# Editing an antibody Fv against a Staphylococcus pentapeptide repeat-containing protein

Target, a pentapeptide repeat-containing protein from Staphylococcus: MKIQQPKISANLELKKLEEIFQDEDDIVEVAKIENANLSNKVLQRFVVYGSYIKDCDFSNSDLGRADFTDVIFENCDFSNAKMDHGSIHRVTFKNCRMTGTLFNYMRFGNIIFDEVKADFISVVDSK

Starting Fv, with heavy (HC) and light (LC) chains each numbered sequentially: VH: EVQLVESGGGLVKPGGSLKLSCTASGFTFSKAHMSWVRQTPEKRLEWVAFIDNKGNSKYYPDTVKGRFTISRDNAENTLYLQMSSLKSEDTAIYYCARRQRGAFAYWGLGTTLTVSS VL: DIQMTQSPSSLSASLGGRVTITCKASQDVGLRVAWYQHKPGKGPRLLIHYADELAPGIPSRFSGSGSGRDYSFSISNLEPEDVATYYCLQLSLYKSFGAGTKLELK

Backbone model:
Amino acid sequence: MKIQQPKISANLELKKLEEIFQDEDDIVEVAKIENANLSNKVLQRFVVYGSYIKDCDFSNSDLGRADFTDVIFENCDFSNAKMDHGSIHRVTFKNCRMTGTLFNYMRFGNIIFDEVKADFISVVDSK
Amino acid sequence: EVQLVESGGGLVKPGGSLKLSCTASGFTFSKAHMSWVRQTPEKRLEWVAFIDNKGNSKYYPDTVKGRFTISRDNAENTLYLQMSSLKSEDTAIYYCARRQRGAFAYWGLGTTLTVSS
Amino acid sequence: DIQMTQSPSSLSASLGGRVTITCKASQDVGLRVAWYQHKPGKGPRLLIHYADELAPGIPSRFSGSGSGRDYSFSISNLEPEDVATYYCLQLSLYKSFGAGTKLELK
Repeated sequence: MKIQQPKISANLELKKLEEIFQDEDDIVEVAKIENANLSNKVLQRFVVYGSYIKDCDFSNSDLGRADFTDVIFENCDFSNAKMDHGSIHRVTFKNCRMTGTLFNYMRFGNIIFDEVKADFISVVDSK
Repeated sequence: EVQLVESGGGLVKPGGSLKLSCTASGFTFSKAHMSWVRQTPEKRLEWVAFIDNKGNSKYYPDTVKGRFTISRDNAENTLYLQMSSLKSEDTAIYYCARRQRGAFAYWGLGTTLTVSS
Repeated sequence: DIQMTQSPSSLSASLGGRVTITCKASQDVGLRVAWYQHKPGKGPRLLIHYADELAPGIPSRFSGSGSGRDYSFSISNLEPEDVATYYCLQLSLYKSFGAGTKLELK
């Protein structure tokens, strides 16, 4: 089976996540995000598409109902993150920690895990 | 109450230029990402321009890229669309739209551009 | 470019009835589809956000579903005020609408 890769522009603007959350839109689109600390944050219905996310900490975060499409996550920590009821399509997790991550009731497609630590991950009733 | 009021439409010959305005009230304009969307005579809806809240990022579909320029004046709560090299297929009702979480959540009533010989 | 193929192009239905409109995306867009109602002389009205989330103030007789490439929108208990044209929209940066569905009452 051939896995579709994330569809990402070659030229992405570097943006700060704090600035994105100050506007009304609260979505990450066509951007590069680096070095954000979102550990223990509640980010329900968080949307990321067409983006590179590098060196970010999502550990112990609530990412319920997230929608990730055309994203590369590199060197990110998702340990014990809750991603239940979300949608993930054409996403690569490269060199990410995903120990204890909850992926229950998800909608998946074209996901690549490259050098990922996924001990104790939960995937219940996902499609 | 959110209000978006477009103005500046009219009749223009092919090759001409026109600038549309949209005055916003009832929300913090400088925090909002804005767009222009048009409805053609065939009742098709087409997105034609996007500008972020600070005016730093602008995007256009290929059909208008190079001919249309979106801009904003956050001090005057006003969005603009400068259109040049107008073609008959640019004939449409032009709506100002406020984005929320990627969707066009609020719209004006529109202003009509007719491009005709 | 992501294309949204909307069907049917028109519908006729009775008061109190139920209608369903579909959109198919040319590629996976996750949950990033919205549905709009448009009446002449007014701006479009957002009904459904992110495939199934009702917009503020929208009655629950409007509903949406779908993910990936296939999306549905339904109106139950049709009222005279529902006579309008309905559009799906995919919410990627380069946005595109379906061609629209004109709803008429019998």

All structures and binding outcomes here were predicted, and none was checked by experiment.

## Round 1: HC S57R+A105D

Compared with the starting parent sequence, HC S57R+A105D produced equivalent predicted binding and was not kept. In CDR-H2, HC R57 replaced serine's hydrogen bond to target E13 with a salt bridge, but sat near the positive target K15, which may have cancelled the benefit. HC 105 made no steady contact either way, and HC R98 lost its salt bridge to target E24.

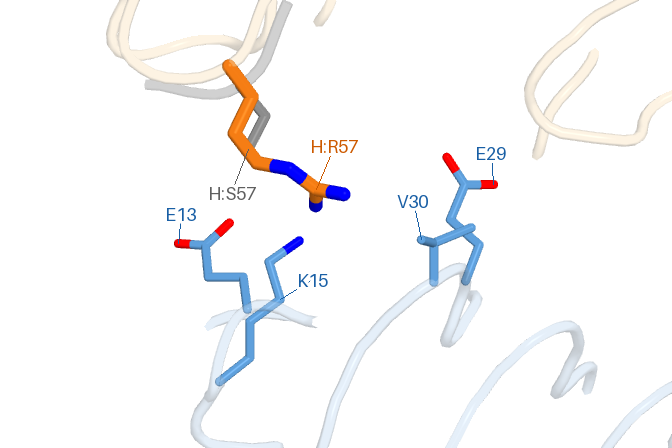
HC S57R, with the old side chain gray, the new one orange, and target E13, K15, E29 and V30 blue. Only one of the repeated predictions is pictured each time, with dashes for its possible hydrogen bonds; a bond that most other predictions lack is treated as absent in the text.

## Round 2: HC Q100V + LC S92D

Against the parent sequence, HC Q100V + LC S92D likely tied on binding and was set aside. Both CDR3 positions stayed peripheral: HC V100 only grazed target D25, and LC D92, like the serine, hardly reached target Y49. Neighbouring LC L93 lost its packing against that tyrosine.

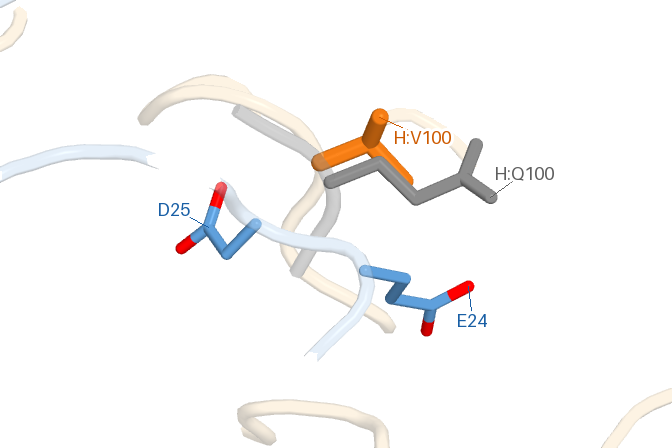
HC Q100V beside target E24 and D25.

## Round 3: HC R99I

HC R99I was predicted to destabilize binding and was dropped. This CDR-H3 arginine had formed salt bridges with target D25 and E29, whereas isoleucine only skimmed the former. Leaving that acidic loop with one fewer positive partner probably explained the loss, though two LC backbone hydrogen bonds also disappeared.

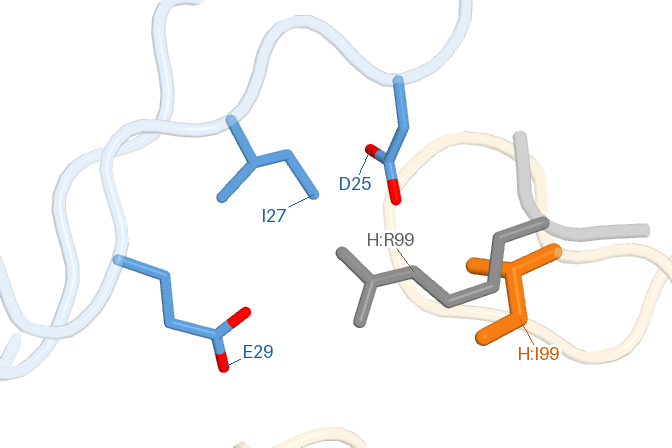
HC R99I with target D25, I27 and E29.

## Round 4: LC R32I+L91F

The binder with LC R32I+L91F was expected to bind as avidly as the parent sequence, which stayed. In CDR-L1, arginine had paired with target D67 and rested against target Y49 and T69. Isoleucine traded the salt bridge for a backbone hydrogen bond and packed against target V47 and Y49, so nonpolar contact may have compensated. LC F91 made little contact.

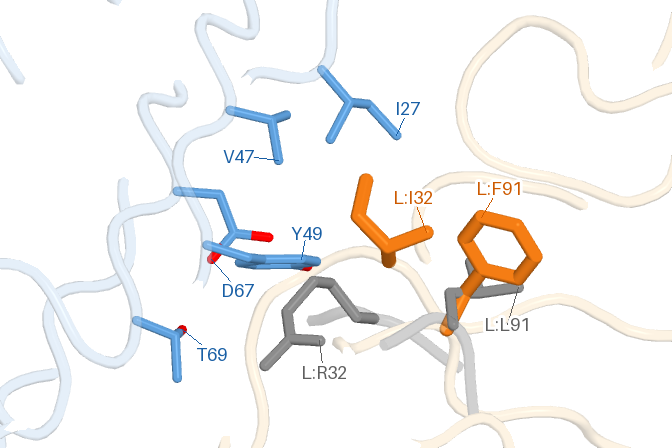
LC R32I+L91F among target I27, V47, Y49, D67 and T69.

## Round 5: HC K31R + LC R32Q

Swapped into the parent sequence, HC K31R + LC R32Q left predicted binding about the same and was not retained. LC Q32 gave up the salt bridge to target D67, but still lay against target Y49 and hydrogen-bonded to target T69. In CDR-H1, HC 31 exchanged a hydrogen bond to the backbone of target E24 for one to that of target Q22.

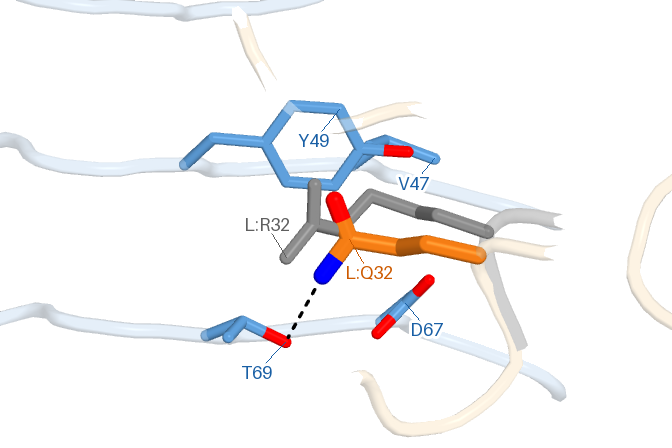
LC R32Q near target V47, Y49, D67 and T69.

## Round 6: HC A32S

HC A32S was modelled as an equally effective binder, so the parent sequence stood. The new CDR-H1 hydroxyl hydrogen-bonded to target E24, which alanine had scarcely reached. That bond may only have repaid the cost of taking water away from both polar groups.

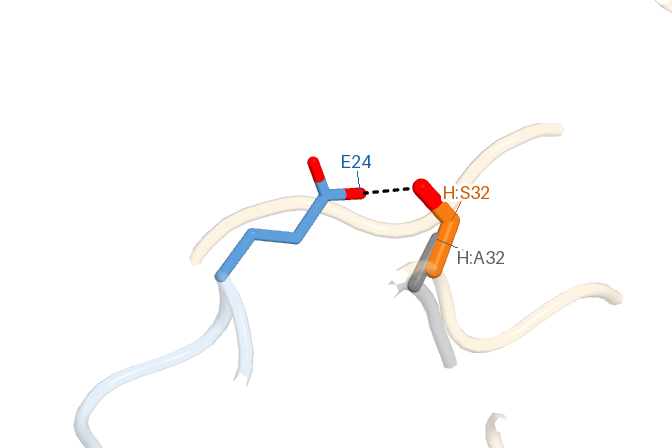
HC A32S next to target E24.

## Round 7: HC H33Y+R99K

HC H33Y+R99K produced looser predicted binding than the parent sequence and was discarded. HC Y33 kept histidine's hydrogen bond to target D23 and its packing against target D23 and D25. HC K99 kept both salt bridges, to target D25 and E29. The contacts did not explain the loss, and neither edit could be blamed alone.

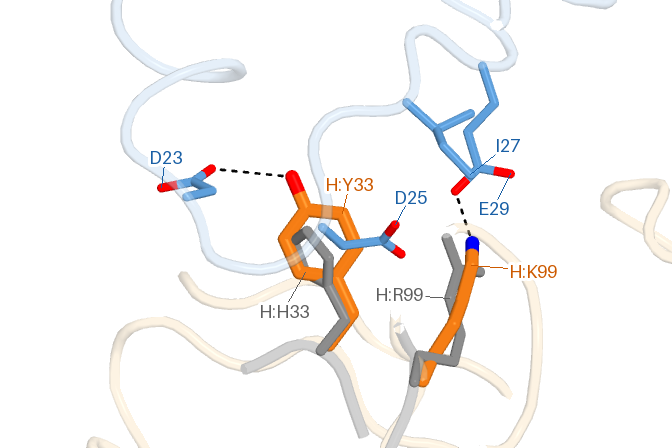
HC H33Y+R99K with target D23, D25, I27 and E29.

## Round 8: LC S92E

LC S92E likely tied with the parent sequence on binding and was not adopted. Where serine had merely brushed target Y49, glutamate reached target R90 to form a salt bridge. It also approached the negative target D70, so attraction and repulsion plausibly balanced.

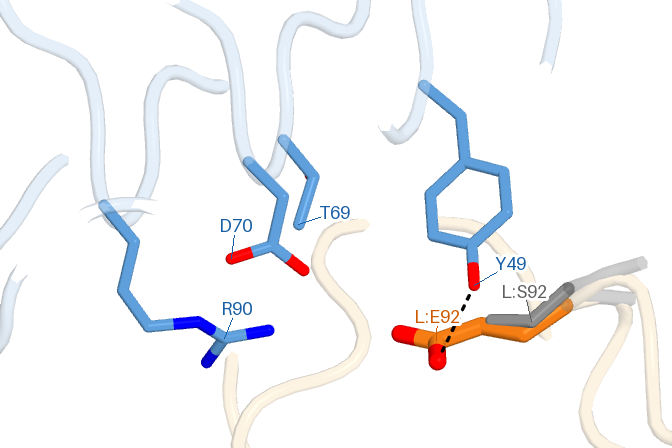
LC S92E among target Y49, T69, D70 and R90.

## Round 9: HC G102N + LC G30H

HC G102N + LC G30H was predicted to be severely destabilizing for binding and was rejected. HC G102 had made a backbone hydrogen bond to target D25, while LC G30 lay lightly against target D67, T69, S87 and H89. The variant could not be placed reliably on the target, leaving its contacts unknown. Either site may have needed glycine's small size or backbone flexibility.

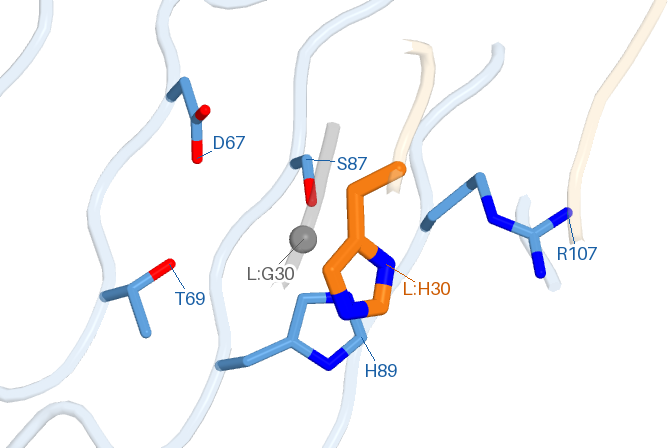
LC G30H with target D67, T69, S87, H89 and R107.

## Round 10: HC S57E+Q100I

With HC S57E+Q100I, the binder was expected to bind more avidly, and it became the parent sequence. HC E57 gave up serine's hydrogen bond to target E13 and formed a salt bridge with target K15, despite the nearby like charge. HC I100 packed against target E24, which glutamine had only grazed.

Next door, HC R101 gained a salt bridge to target D26 and contact with target I27, although LC R32 lost its bridge to target D67. Neither edit was tested alone, so the credit belonged to the pair.

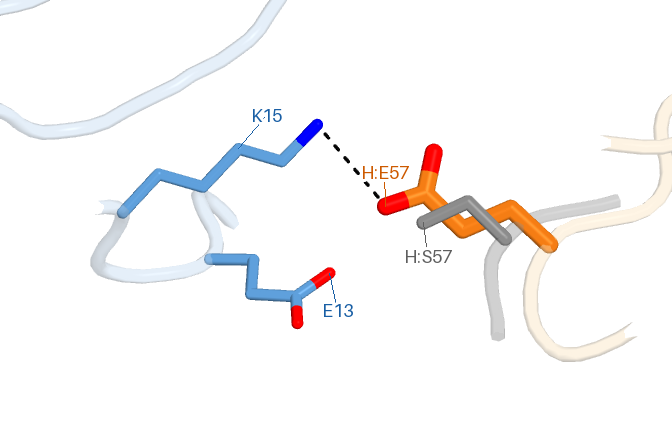
HC S57E beside target E13 and K15.

## Round 11: LC R32N

Swapped into the new parent sequence, LC R32N impaired predicted binding and was dropped. Asparagine hydrogen-bonded to target D67 but lost arginine's packing against target Y49 and T69, and LC L31 lost its hold on target D67. Isoleucine and glutamine had both preserved contact with target Y49 in the earlier paired ties, suggesting that asparagine lacked the reach or nonpolar surface needed here.

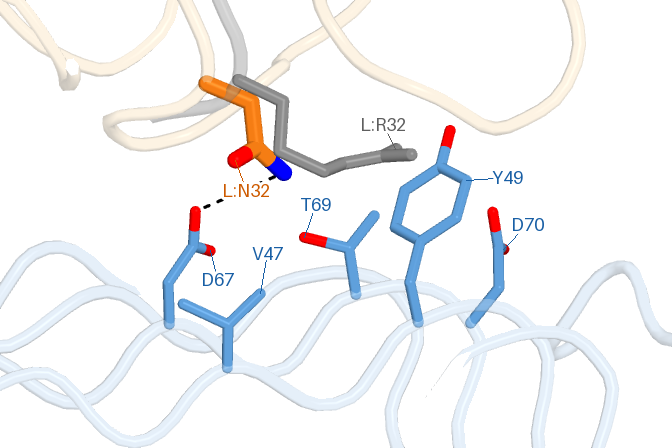
LC R32N near target Y49, D67 and T69.

## Round 12: HC R101N + LC Q27M

HC R101N + LC Q27M was modelled as a weaker binder than the parent sequence and was not kept. HC N101 retained a backbone hydrogen bond to target D25 and reached the backbone of target D26, but lost arginine's salt bridge there and its contacts with target I27 and R45. LC M27 replaced a hydrogen bond to target K7 with packing. The arginine seemed the larger loss, though the pairing left that unproven.

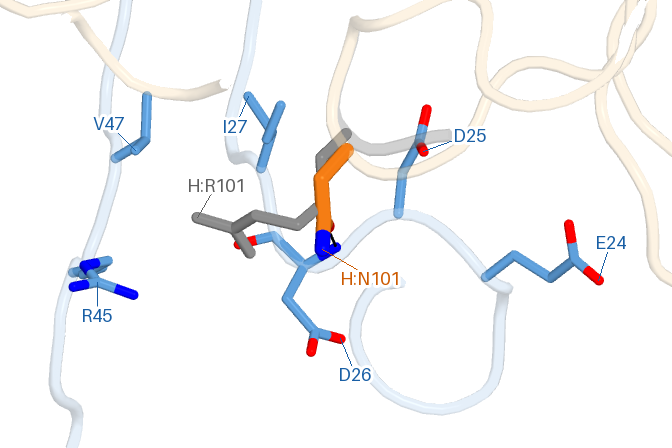
HC R101N with target D25, D26, I27 and R45.

## Round 13: LC L31F

LC L31F produced tighter predicted binding and was carried into the parent sequence. Phenylalanine kept leucine's backbone hydrogen bond to target D67 and its packing against target D67 and S87, while also covering target R65 and G86. The broader ring probably filled this surface better. Nearby, LC D28 gained a salt bridge to target R90, and LC Y50 a backbone hydrogen bond to target R65.

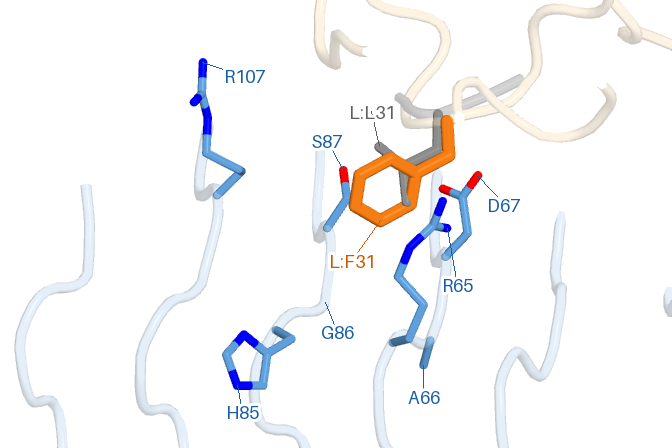
LC L31F among target R65, D67, G86 and S87.

## Round 14: LC Y50F

Against the parent sequence, LC Y50F likely tied on binding, and tyrosine stayed. Both CDR-L2 residues packed against target V47 and made a backbone hydrogen bond to target R65, so the hydroxyl apparently added little in this background.

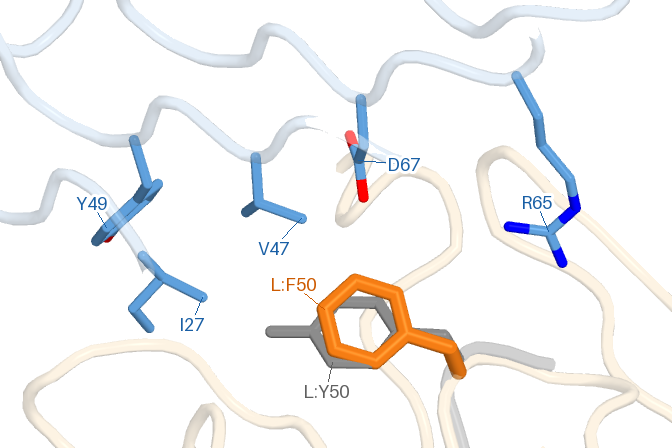
LC Y50F near target V47, R65 and D67.

## Round 15: LC Y50A+L93F

The predicted verdict on LC Y50A+L93F was destabilizing, so the parent sequence stood. LC A50 kept the backbone hydrogen bond but no longer reached target V47. In CDR-L3, LC F93 kept contact with target V30 and traded target E29 for target Y49. Salt bridges to target R45 and R90 also vanished elsewhere. Losing the ring at LC 50 was a plausible cause, but LC L93F may have contributed.

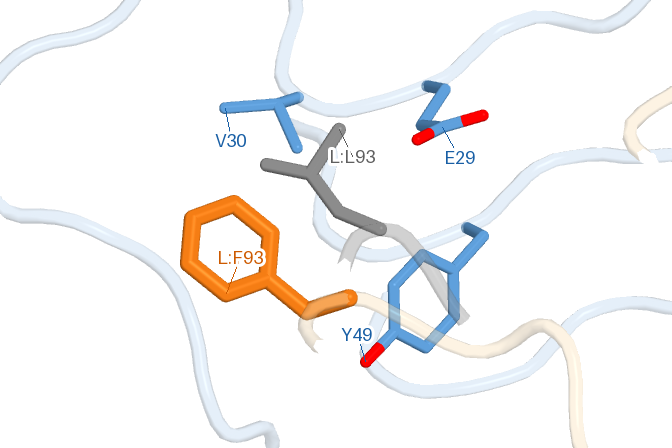
LC L93F beside target E29, V30 and Y49.

## Round 16: LC D28A+S92D

The binder with LC D28A+S92D was expected to bind more avidly than the parent sequence, and both edits were kept. LC A28 lost the salt bridge to target R90 but preserved the backbone hydrogen bond there and the packing against target H89. LC D92 settled against target Y49, where serine had made little target contact. LC S92D had been part of a tie in round 2, so the gain could have come from LC D28A, the combination or the changed background.

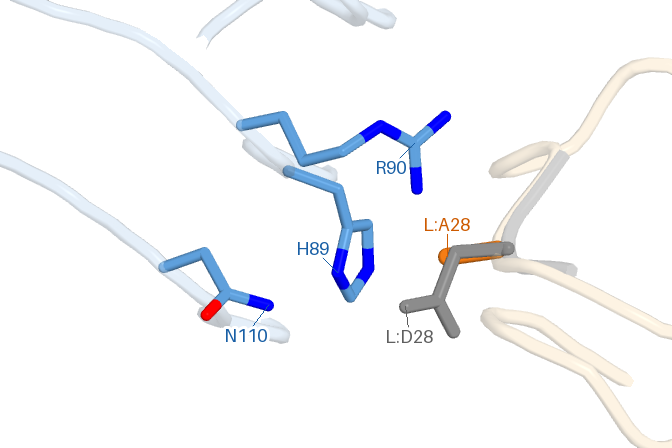
LC D28A with target H89, R90 and N110.

## The final design and what the predictions favored

The best design carried HC S57E+Q100I and LC D28A+L31F+S92D, and was predicted to bind far better than the start.

Final sequence: VH: EVQLVESGGGLVKPGGSLKLSCTASGFTFSKAHMSWVRQTPEKRLEWVAFIDNKGNEKYYPDTVKGRFTISRDNAENTLYLQMSSLKSEDTAIYYCARRIRGAFAYWGLGTTLTVSS VL: DIQMTQSPSSLSASLGGRVTITCKASQAVGFRVAWYQHKPGKGPRLLIHYADELAPGIPSRFSGSGSGRDYSFSISNLEPEDVATYYCLQLDLYKSFGAGTKLELK

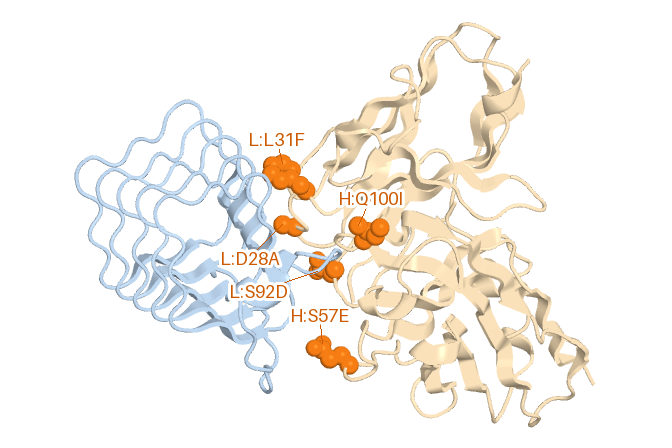
The whole final complex, with the target pale blue, the binder pale orange and side chains that differ from the start as orange spheres.

The predictions favored a positive CDR-H3 against the target's acidic loop, with HC R98, R99 and R101 pairing with target E24, D25, D26 and E29, and HC H33 meeting target D23. As a pair, an acid at HC 57 facing target K15 and isoleucine at HC 100 helped.

On the LC, they favored packing: phenylalanine at 31 over target R65, G86 and S87, an aromatic ring at 50 on target V47, and a side chain at 32 able to lie against target Y49. Alanine at LC 28 with aspartate at LC 92 also suited this surface.

They argued against HC R99I and LC R32N, against the pairs that removed HC R101, LC Y50 or HC H33 with R99, and most strongly against replacing HC G102 and LC G30 together. An extra hydrogen bond or salt bridge was, by itself, no assurance of better predicted binding.